Substitutions in a minibinder against a Planctomycetota HIT domain protein

The target was a HIT (histidine triad) domain-containing protein from Planctomycetota, possibly a single domain of a larger protein. Its binding site consisted mostly of loops, together with a helix near the N-terminus and a few hydrophobic strand residues.

Target sequence: MKDCVFCKIAQGKLPATKLLEDKNAISFLDINPVNHGHVLVMPREHYETIMDVPGKEFGKVMEMVPSLAKAVAEVTKADGLNIFQTNKPCAGQTVPHVHFHIIPRHKDDGFHFGWRQGRYNEGEIDRMQWGILKALG

Starting sequence of the 76-residue binder: GSYLRKEDVPEEFHDLYDEFEEWFEKNPDYDLYDMAVEHYRWINFYYERGKITEEQGKELWKEIEESTKEEWEKNQ

Predicted structure:
Amino acid sequence: MKDCVFCKIAQGKLPATKLLEDKNAISFLDINPVNHGHVLVMPREHYETIMDVPGKEFGKVMEMVPSLAKAVAEVTKADGLNIFQTNKPCAGQTVPHVHFHIIPRHKDDGFHFGWRQGRYNEGEIDRMQWGILKALG
Amino acid sequence: GSYLRKEDVPEEFHDLYDEFEEWFEKNPDYDLYDMAVEHYRWINFYYERGKITEEQGKELWKEIEESTKEEWEKNQ
């Protein structure tokens, strides 16, 4: 879905509560935050998933993240921070424009981040390694 | 999933809301609904704070509805 709401923000067609921005990237506050101070960082160009983003452009977008994370942690007095990004609806993506979340965390804040602990059976991890390496070329 | 209630939509956009909900009822797709609703939340948030005009908000709502219908057609 190109011409999404985040494209409109990048184009100036919809305002945002902006933070850092340059020619490659823009950052702004999420309007329905996990915790106050929840920031979004995204490329100005429309890419639906991370697999579509050129590596050099991705790097330029990520240059904003450490200083934003530090500022967020200081202002909110966070006990910790999550940085994550989702791709496709099954992983929780609702706006089809790549964006990174910077989320301040507080002890007992009710947000649940974790995963179940899977395991590999004999030979499965090696086959997975081979499959991924083959796809990388 | 996300759910957009009519009482949470600015009154000025209720006709657009009703049109969207009626279309979705006939053309259900839960993932696409969640995507559209999130777009409307962003538009409504800044409209309610006086950052965009009623005309701008309605135009944005209509664009999102059109884009949503196009995406729905691709998924058929």
């Amino acid at each position: 879905m190109k011409d999404c709401v985040f494209c409109k923000i990048a184009q100036g067609k919809l305002p945002a509560t902006k933070l850092l921005e340059d020619k490659n990237a823009i950052s702004f506050l999420d309007i329905n935050p996990v915790n106050h101070g929840h920031v979004l960082v995204m490329p100005r160009e429309h890419y639906e998933t991370i697999m579509d983003v050129p590596g050099k452009e991705f790097g330029k977008v990520m240059e904003m993240v450490p200083s934003l994370a530090k500022a967020v942690a200081e202002v909110t007095k966070a006990d910790g921070l999550n940085i994550f990004q989702t791709n496709k609806p099954c992983a929780g993506q609702t706006v089809p424009h790549v964006h990174f979340h910077i989320i301040p965390r507080h002890k007992d804040d009710g947000f649940h981040f974790g995963w179940r602990q899977g395991r590999y059976n004999e030979g499965e991890i090696d086959r997975m390694q081979w499959g991924i390496l083959k796809a990388l070329g | 999933g996300s759910y957009l209630r009519k009482e949470d939509v600015p009154e000025e956009f209720h006709d657009l809301y009703d049109e969207f909900e009626e279309w979705f009822e006939k053309n259900p797709d839960y993932d696409l609904y969640d995507m559209a609703v999130e777009h409307y939340r962003w538009i409504n948030f800044y409209y309610e704070r006086g950052k965009i005009t009623e005309e701008q908000g309605k135009e944005l709502w209509k664009e999102i509805e059109e884009s949503t219908k196009e995406e729905w057609e691709k998924n058929q």

The starting binder met the target mainly through its second helix. Binder W42 lay among target V5, F6, I9, F28, D30, I31 and L40. On one side of it, binder M35, E38 and H39 faced the target's N-terminus and its T94 to P96 loop, and on the other, binder F45 and Y46 met target I31. The binder's third helix ran past target K8.

Each step modified the best design up to that point, called the reference, and was compared with it. All structures, gains, losses and neutral effects described here were computed, not measured.

Step 1 made the substitution F45L in the binder's second helix, which was predicted to leave the binder holding the target far less tightly. The phenylalanine had rested against target I31, and with leucine the binder could not be placed reliably. Leucine is still hydrophobic, so the loss suggested a need for the broad, flat face of the ring. The starting design remained the reference.

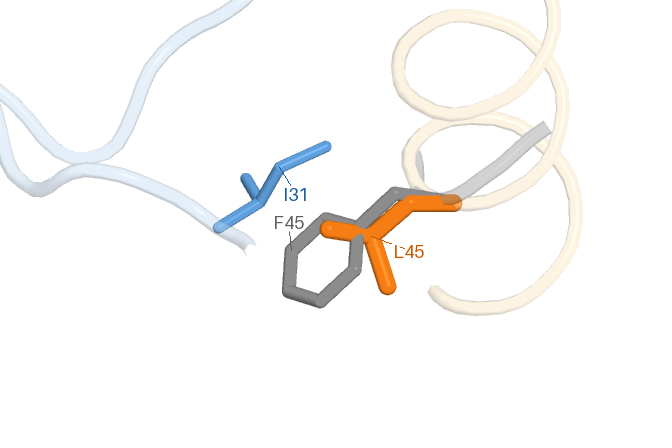
F45L overlaid on the reference pose, with the old side chain in gray, the new one in orange and target I31 in blue. These views use one predicted model apiece and draw its polar contacts as dashes; the text follows the consensus of the predictions, so the two can differ.

Step 2 tried F45E at the same position. Relative to the reference, the modelled interaction was much weaker, and no dependable binding mode emerged. Glutamate removed the ring and would have brought a charge up to target I31, whose hydrocarbon side chain cannot compensate a carboxylate for lost water.

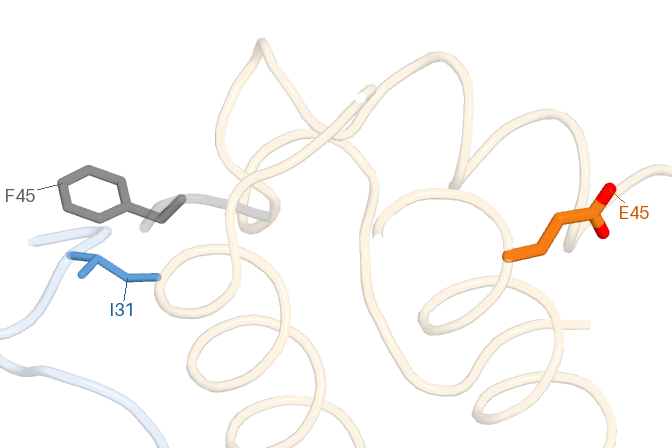
F45E laid onto the reference pose beside target I31.

Step 3 introduced E38I, earlier in the second helix. It appeared to make little difference to predicted binding and was not kept. The glutamate had lain against target T94 and V95, whereas isoleucine touched V5 and V95, a reasonable match for a branched hydrophobic side chain. The binder also shifted. Its H39 gained hydrogen bonds to target K8 and the backbone of D3 but left M1, while binder D31 lost target P89 and binder M35 lost target T94. These changes may have roughly cancelled.

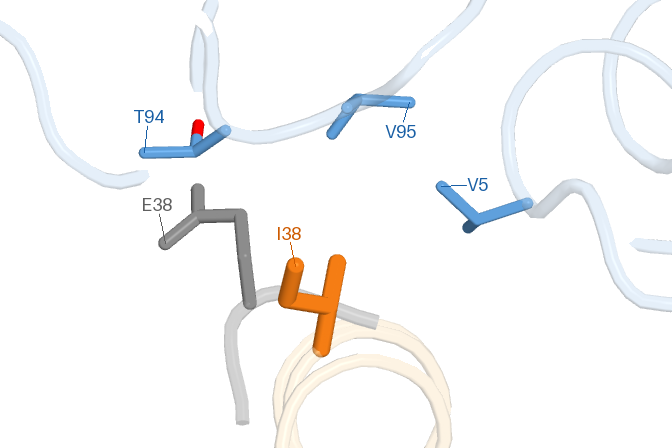
E38I with target V5, T94 and V95.

Step 4 was E38R. In terms of computed binding, it was a large setback from the reference. Arginine touched target T94 and V95 just as glutamate had, so the contacts did not explain the result. Its greater length or reversed charge may have suited the site poorly.

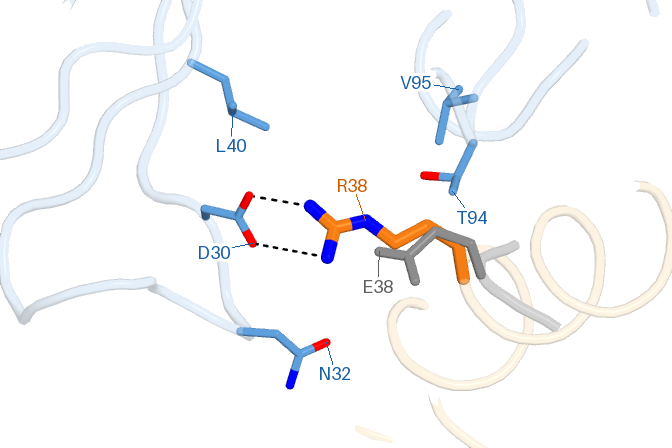
E38R with target D30, N32, L40, T94 and V95.

Step 5 made Y46F in the second helix, and the binder was expected to bind much less tightly. The tyrosine had nestled against target P15, A16 and I31 while hydrogen bonding to T17, including its backbone. The variant had no well-defined position on the target. Since phenylalanine lacks only the hydroxyl, those hydrogen bonds were probably an important anchor.

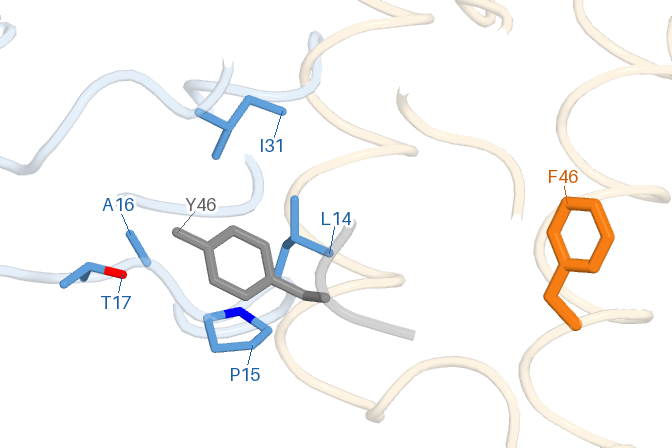
Y46F on the reference pose, with target L14 to T17 and I31.

Step 6 moved to the third helix with E63I. Compared with the reference, the predicted interaction was far weaker. Binder E63 had formed a salt bridge with target K8, although it also lay near the like charge of target D3. Isoleucine removed attraction and repulsion alike, and the binder's placement became uncertain. An acidic side chain seemed preferable here on balance.

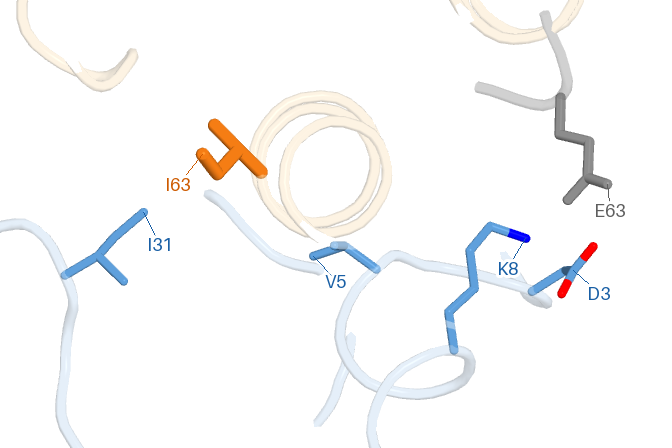
E63I on the reference pose, with target D3, V5, K8 and I31.

Step 7 returned to the second helix with E38W, which the predictions showed as a large loss for binding. Glutamate had fitted against target T94 and V95, but the tryptophan variant gave no trustworthy complex. The rigid indole may have been too large for the space beside that loop.

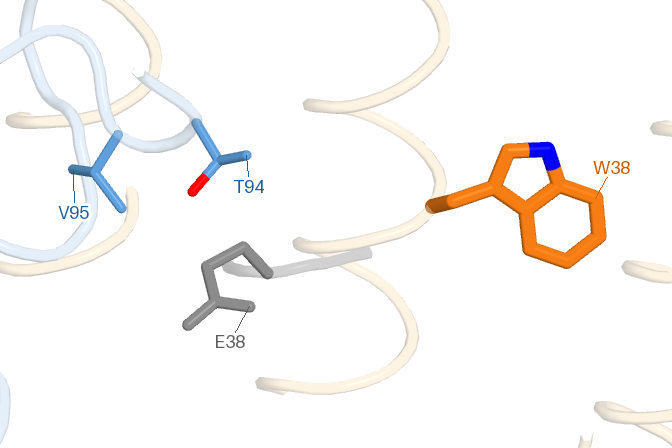
E38W superimposed on the reference pose near target T94 and V95.

Step 8 combined M35L, H39Y and I43D, all in the second helix. In predicted binding, the combination fell far behind the reference. Binder M35 had covered target T94 and P96, binder H39 had touched target M1, C4, V5 and V95 and hydrogen bonded to the V5 backbone, and binder I43 had grazed target L14. No reliable arrangement remained. A bulkier ring at 39 or a charge near a leucine could have been responsible, but the effects could not be separated.

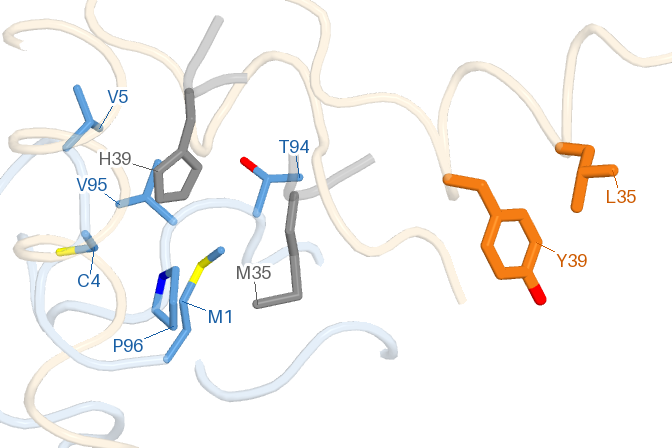
H39Y and M35L on the reference pose, with target M1, C4, V5 and T94 to P96.

Step 9 joined R5K, in a binder loop, with H39N and Y46F in the second helix. Together they were predicted to leave the binder attached far less tightly, and its position was unresolved. Binder R5 had made no lasting target contact, whereas H39 and Y46 had hydrogen bonded to target V5 and T17, respectively. Y46F alone had already caused a large loss, so little could be learned about the other two substitutions.

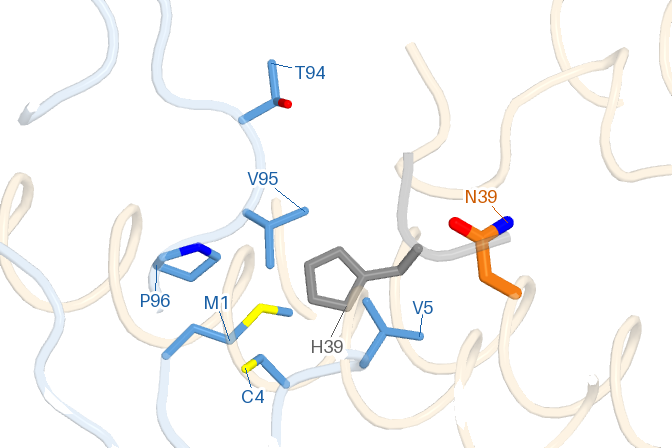
H39N on the reference pose, with target M1, C4, V5 and T94 to P96.

Step 10 made I64T in the third helix. Relative to the reference, the computed interaction was stronger, and this variant became the new reference. The isoleucine had only brushed target D3 and K8, and threonine made no persistent contact. Binder H39 also lost its packing against target M1 and V95. A smaller, polar residue may have been comfortable near this charged edge, but the contacts did not account for the gain.

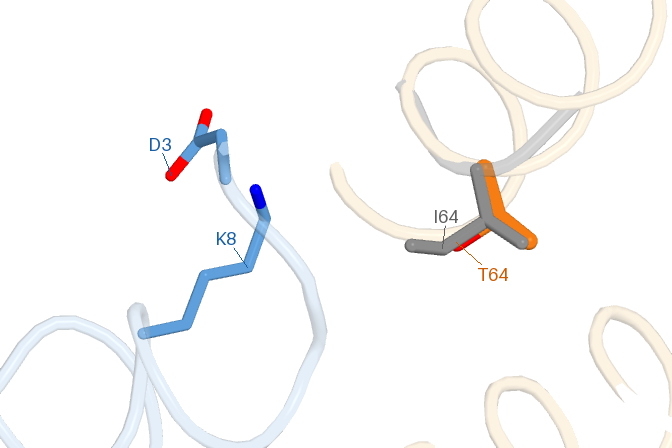
I64T with target D3 and K8.

Step 11 added F45M to the design now carrying T64. It amounted to a large loss for modelled binding. The ring's contact with target I31 gave way to a complex with no settled geometry. Flexible methionine had now joined leucine as a poor replacement, supporting the inference that ring shape mattered beyond hydrophobicity.

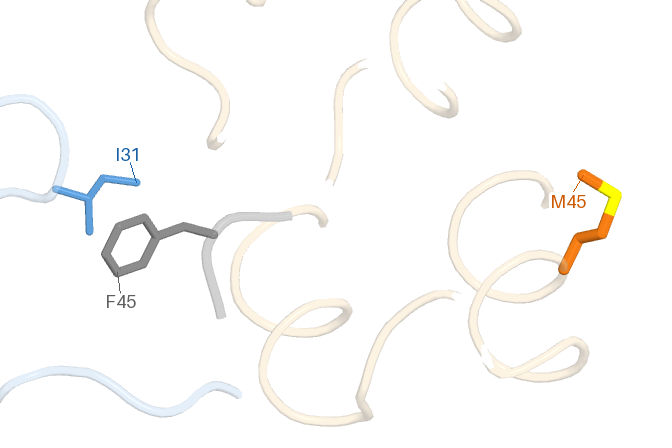
F45M overlaid on the reference pose next to target I31.

Step 12 put W42I in the middle of the second helix. For predicted binding, this was a major decline from the reference. Tryptophan had spanned the hydrophobic patch between the target's helix residues V5, F6 and I9 and its strand residues F28 and L40. Isoleucine was probably too short to bridge them, and the variant could not be positioned with any certainty.

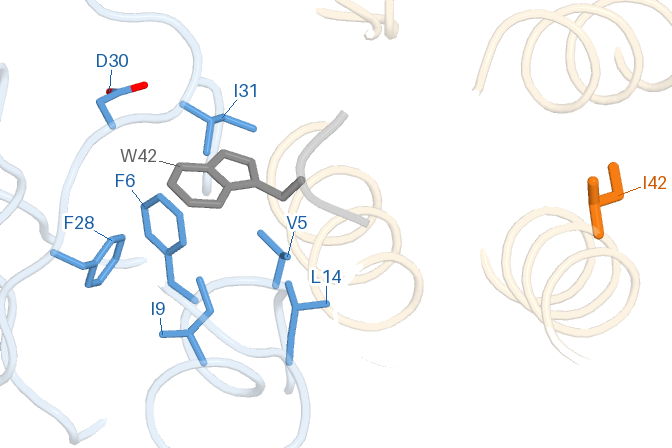
W42I on the reference pose, with target V5, F6, I9, L14, F28, D30 and I31.

Step 13 tried Y46I, which was expected to loosen the binder's hold greatly. Isoleucine offered neither the ring that had lain against target P15, A16 and I31 nor the hydroxyl that had reached T17, and no clear binding mode was found. The result agreed with Y46F in pointing to a specific need for tyrosine.

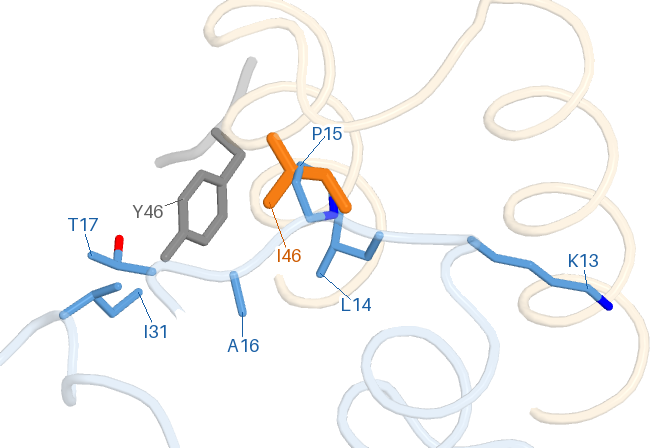
Y46I on the reference pose, with target K13 to T17 and I31.

Step 14 made I52L in the loop between the binder's second and third helices. Against the reference, the predicted interaction was neither clearly stronger nor weaker, and I52 was retained. Isoleucine had touched target L14 and P15, while leucine reached only P15. Elsewhere, binder M35 lost target T94, and binder E63 lost both its salt bridge to target K8 and its proximity to target D3. That bridge therefore seemed dispensable in this setting, and might not fully explain the E63I result.

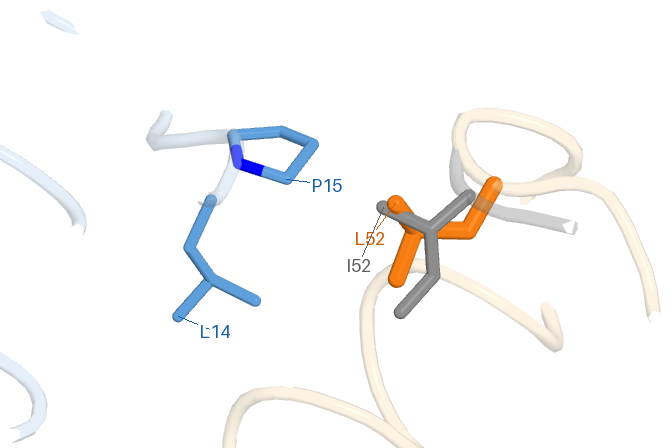
I52L with target L14 and P15.

Step 15 reversed a charge in the third helix with E63R. By the predictions, it was a heavy loss for binding. In the reference, the glutamate had both leaned on target K8 and paired with its charge, whereas the arginine variant had no dependable placement. Repulsion from K8 was a plausible cause, and any attraction to nearby target D3 apparently did not compensate.

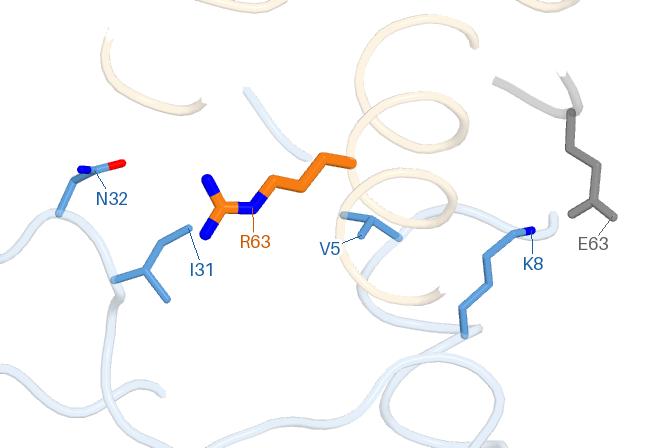
E63R on the reference pose, with target V5, K8, I31 and N32.

Step 16 was W42L. In terms of modelled binding, it landed far below the reference. The indole's broad contact, stretching from target V5 to L40, was replaced by an ill-defined complex. Leucine branches differently from isoleucine yet also fared badly, suggesting that this patch needed a large, flat side chain.

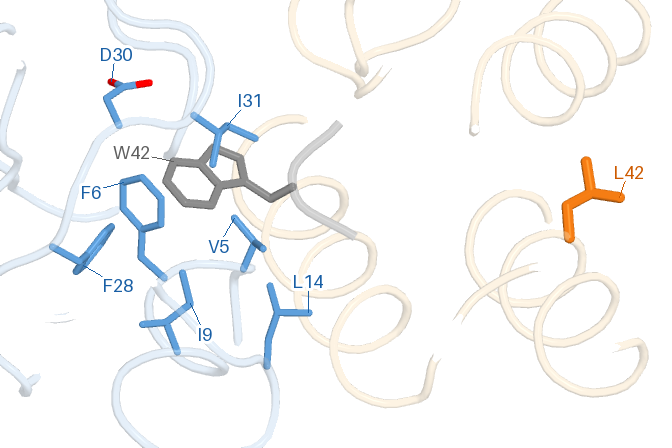
W42L on the reference pose, with target V5, F6, I9, L14, F28, D30 and I31.

Step 17 introduced E38Y, which was computed to leave the binder much less tightly bound. Where glutamate had sat against target T94 and V95, tyrosine yielded no convincing fit. Arginine, tryptophan and tyrosine had all been costly while isoleucine was tolerated, so limited room explained this position better than a need for negative charge.

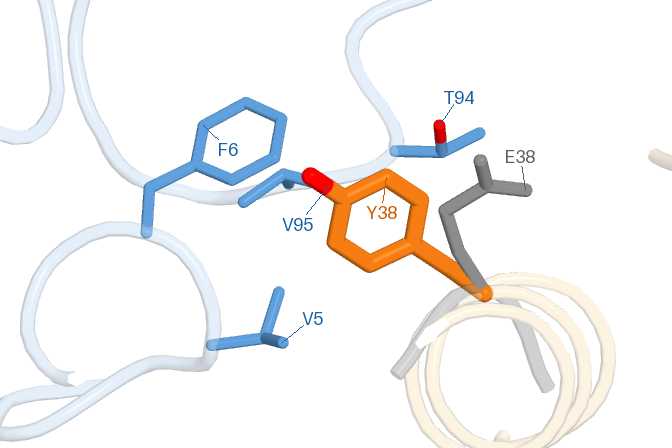
E38Y on the reference pose, with target V5, F6, T94 and V95.

Step 18 combined W23F in the first helix, H39Q in the second and T64I in the third. Relative to the reference, the predicted interaction was stronger, and all three were carried forward. Binder position 23 had no sustained target contact before or after. Binder Q39 kept the hydrogen bond to the backbone of target V5, a role well suited to an amide, and still packed against V5, but gave up C4. The restored binder I64 now lay against target C4, while binder L60 gained target L14 and binder S67 lost target M1. Glutamine may have left room for isoleucine to reach C4, which could explain why I64 fitted here although replacing it had helped earlier. No single substitution could be given the credit.

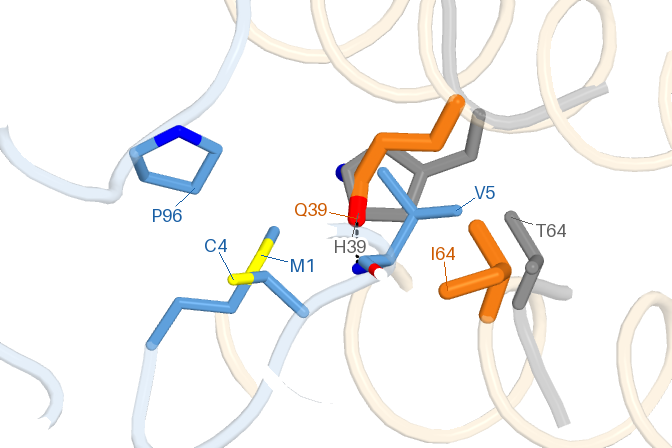
H39Q and T64I with target M1, C4, V5 and P96.

Step 19 made K26E in the first helix. In terms of expected binding, it was a large retreat from the new reference and was dropped. Neither side chain kept up any contact with the target. Binder S67 gained target D3 and binder L60 lost target L14, modest changes that hardly explained the result. The charge reversal may have acted through the binder's own fold or through longer-range electrostatics.

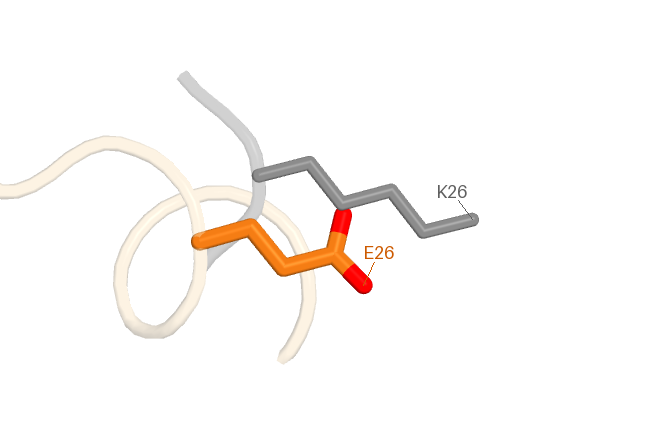
K26E, with no target residue near enough to be drawn.

The best design overall came from step 18 and was predicted to bind far better than the starting design. Because position 64 had returned to isoleucine, it differed from the start only by W23F and H39Q. In its modelled complex, binder E71 also touched target M1 and hydrogen bonded to its backbone.

Final binder sequence: GSYLRKEDVPEEFHDLYDEFEEFFEKNPDYDLYDMAVEQYRWINFYYERGKITEEQGKELWKEIEESTKEEWEKNQ

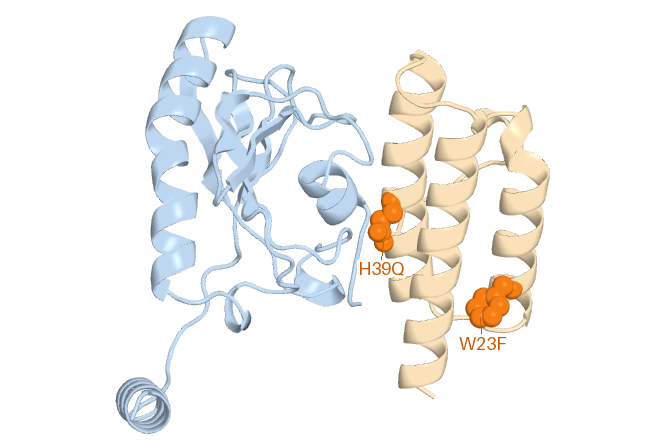
The whole final complex, with the target in pale blue, the binder in pale orange and side chains that differ from the start as orange spheres.

Overall, the predictions favored a binder whose second helix carried the interface with aromatic side chains: tryptophan at 42 across the target's hydrophobic patch, phenylalanine at 45 against target I31, and tyrosine at 46 with its hydroxyl reaching target T17. Around these, they favored a modestly sized residue such as glutamate or isoleucine at binder position 38, glutamate at 63 opposite target K8, and either isoleucine or leucine at 52 beside target P15. Binder Q39, hydrogen bonded to the backbone of target V5, was favored in combination with binder F23 and I64. The binder changes they disfavored were non-aromatic replacements at 42, 45 or 46, removal of the hydroxyl at 46, long or bulky residues at 38, a hydrophobic or positive residue at 63, and charge reversal at 26, even though that position lay outside the interface.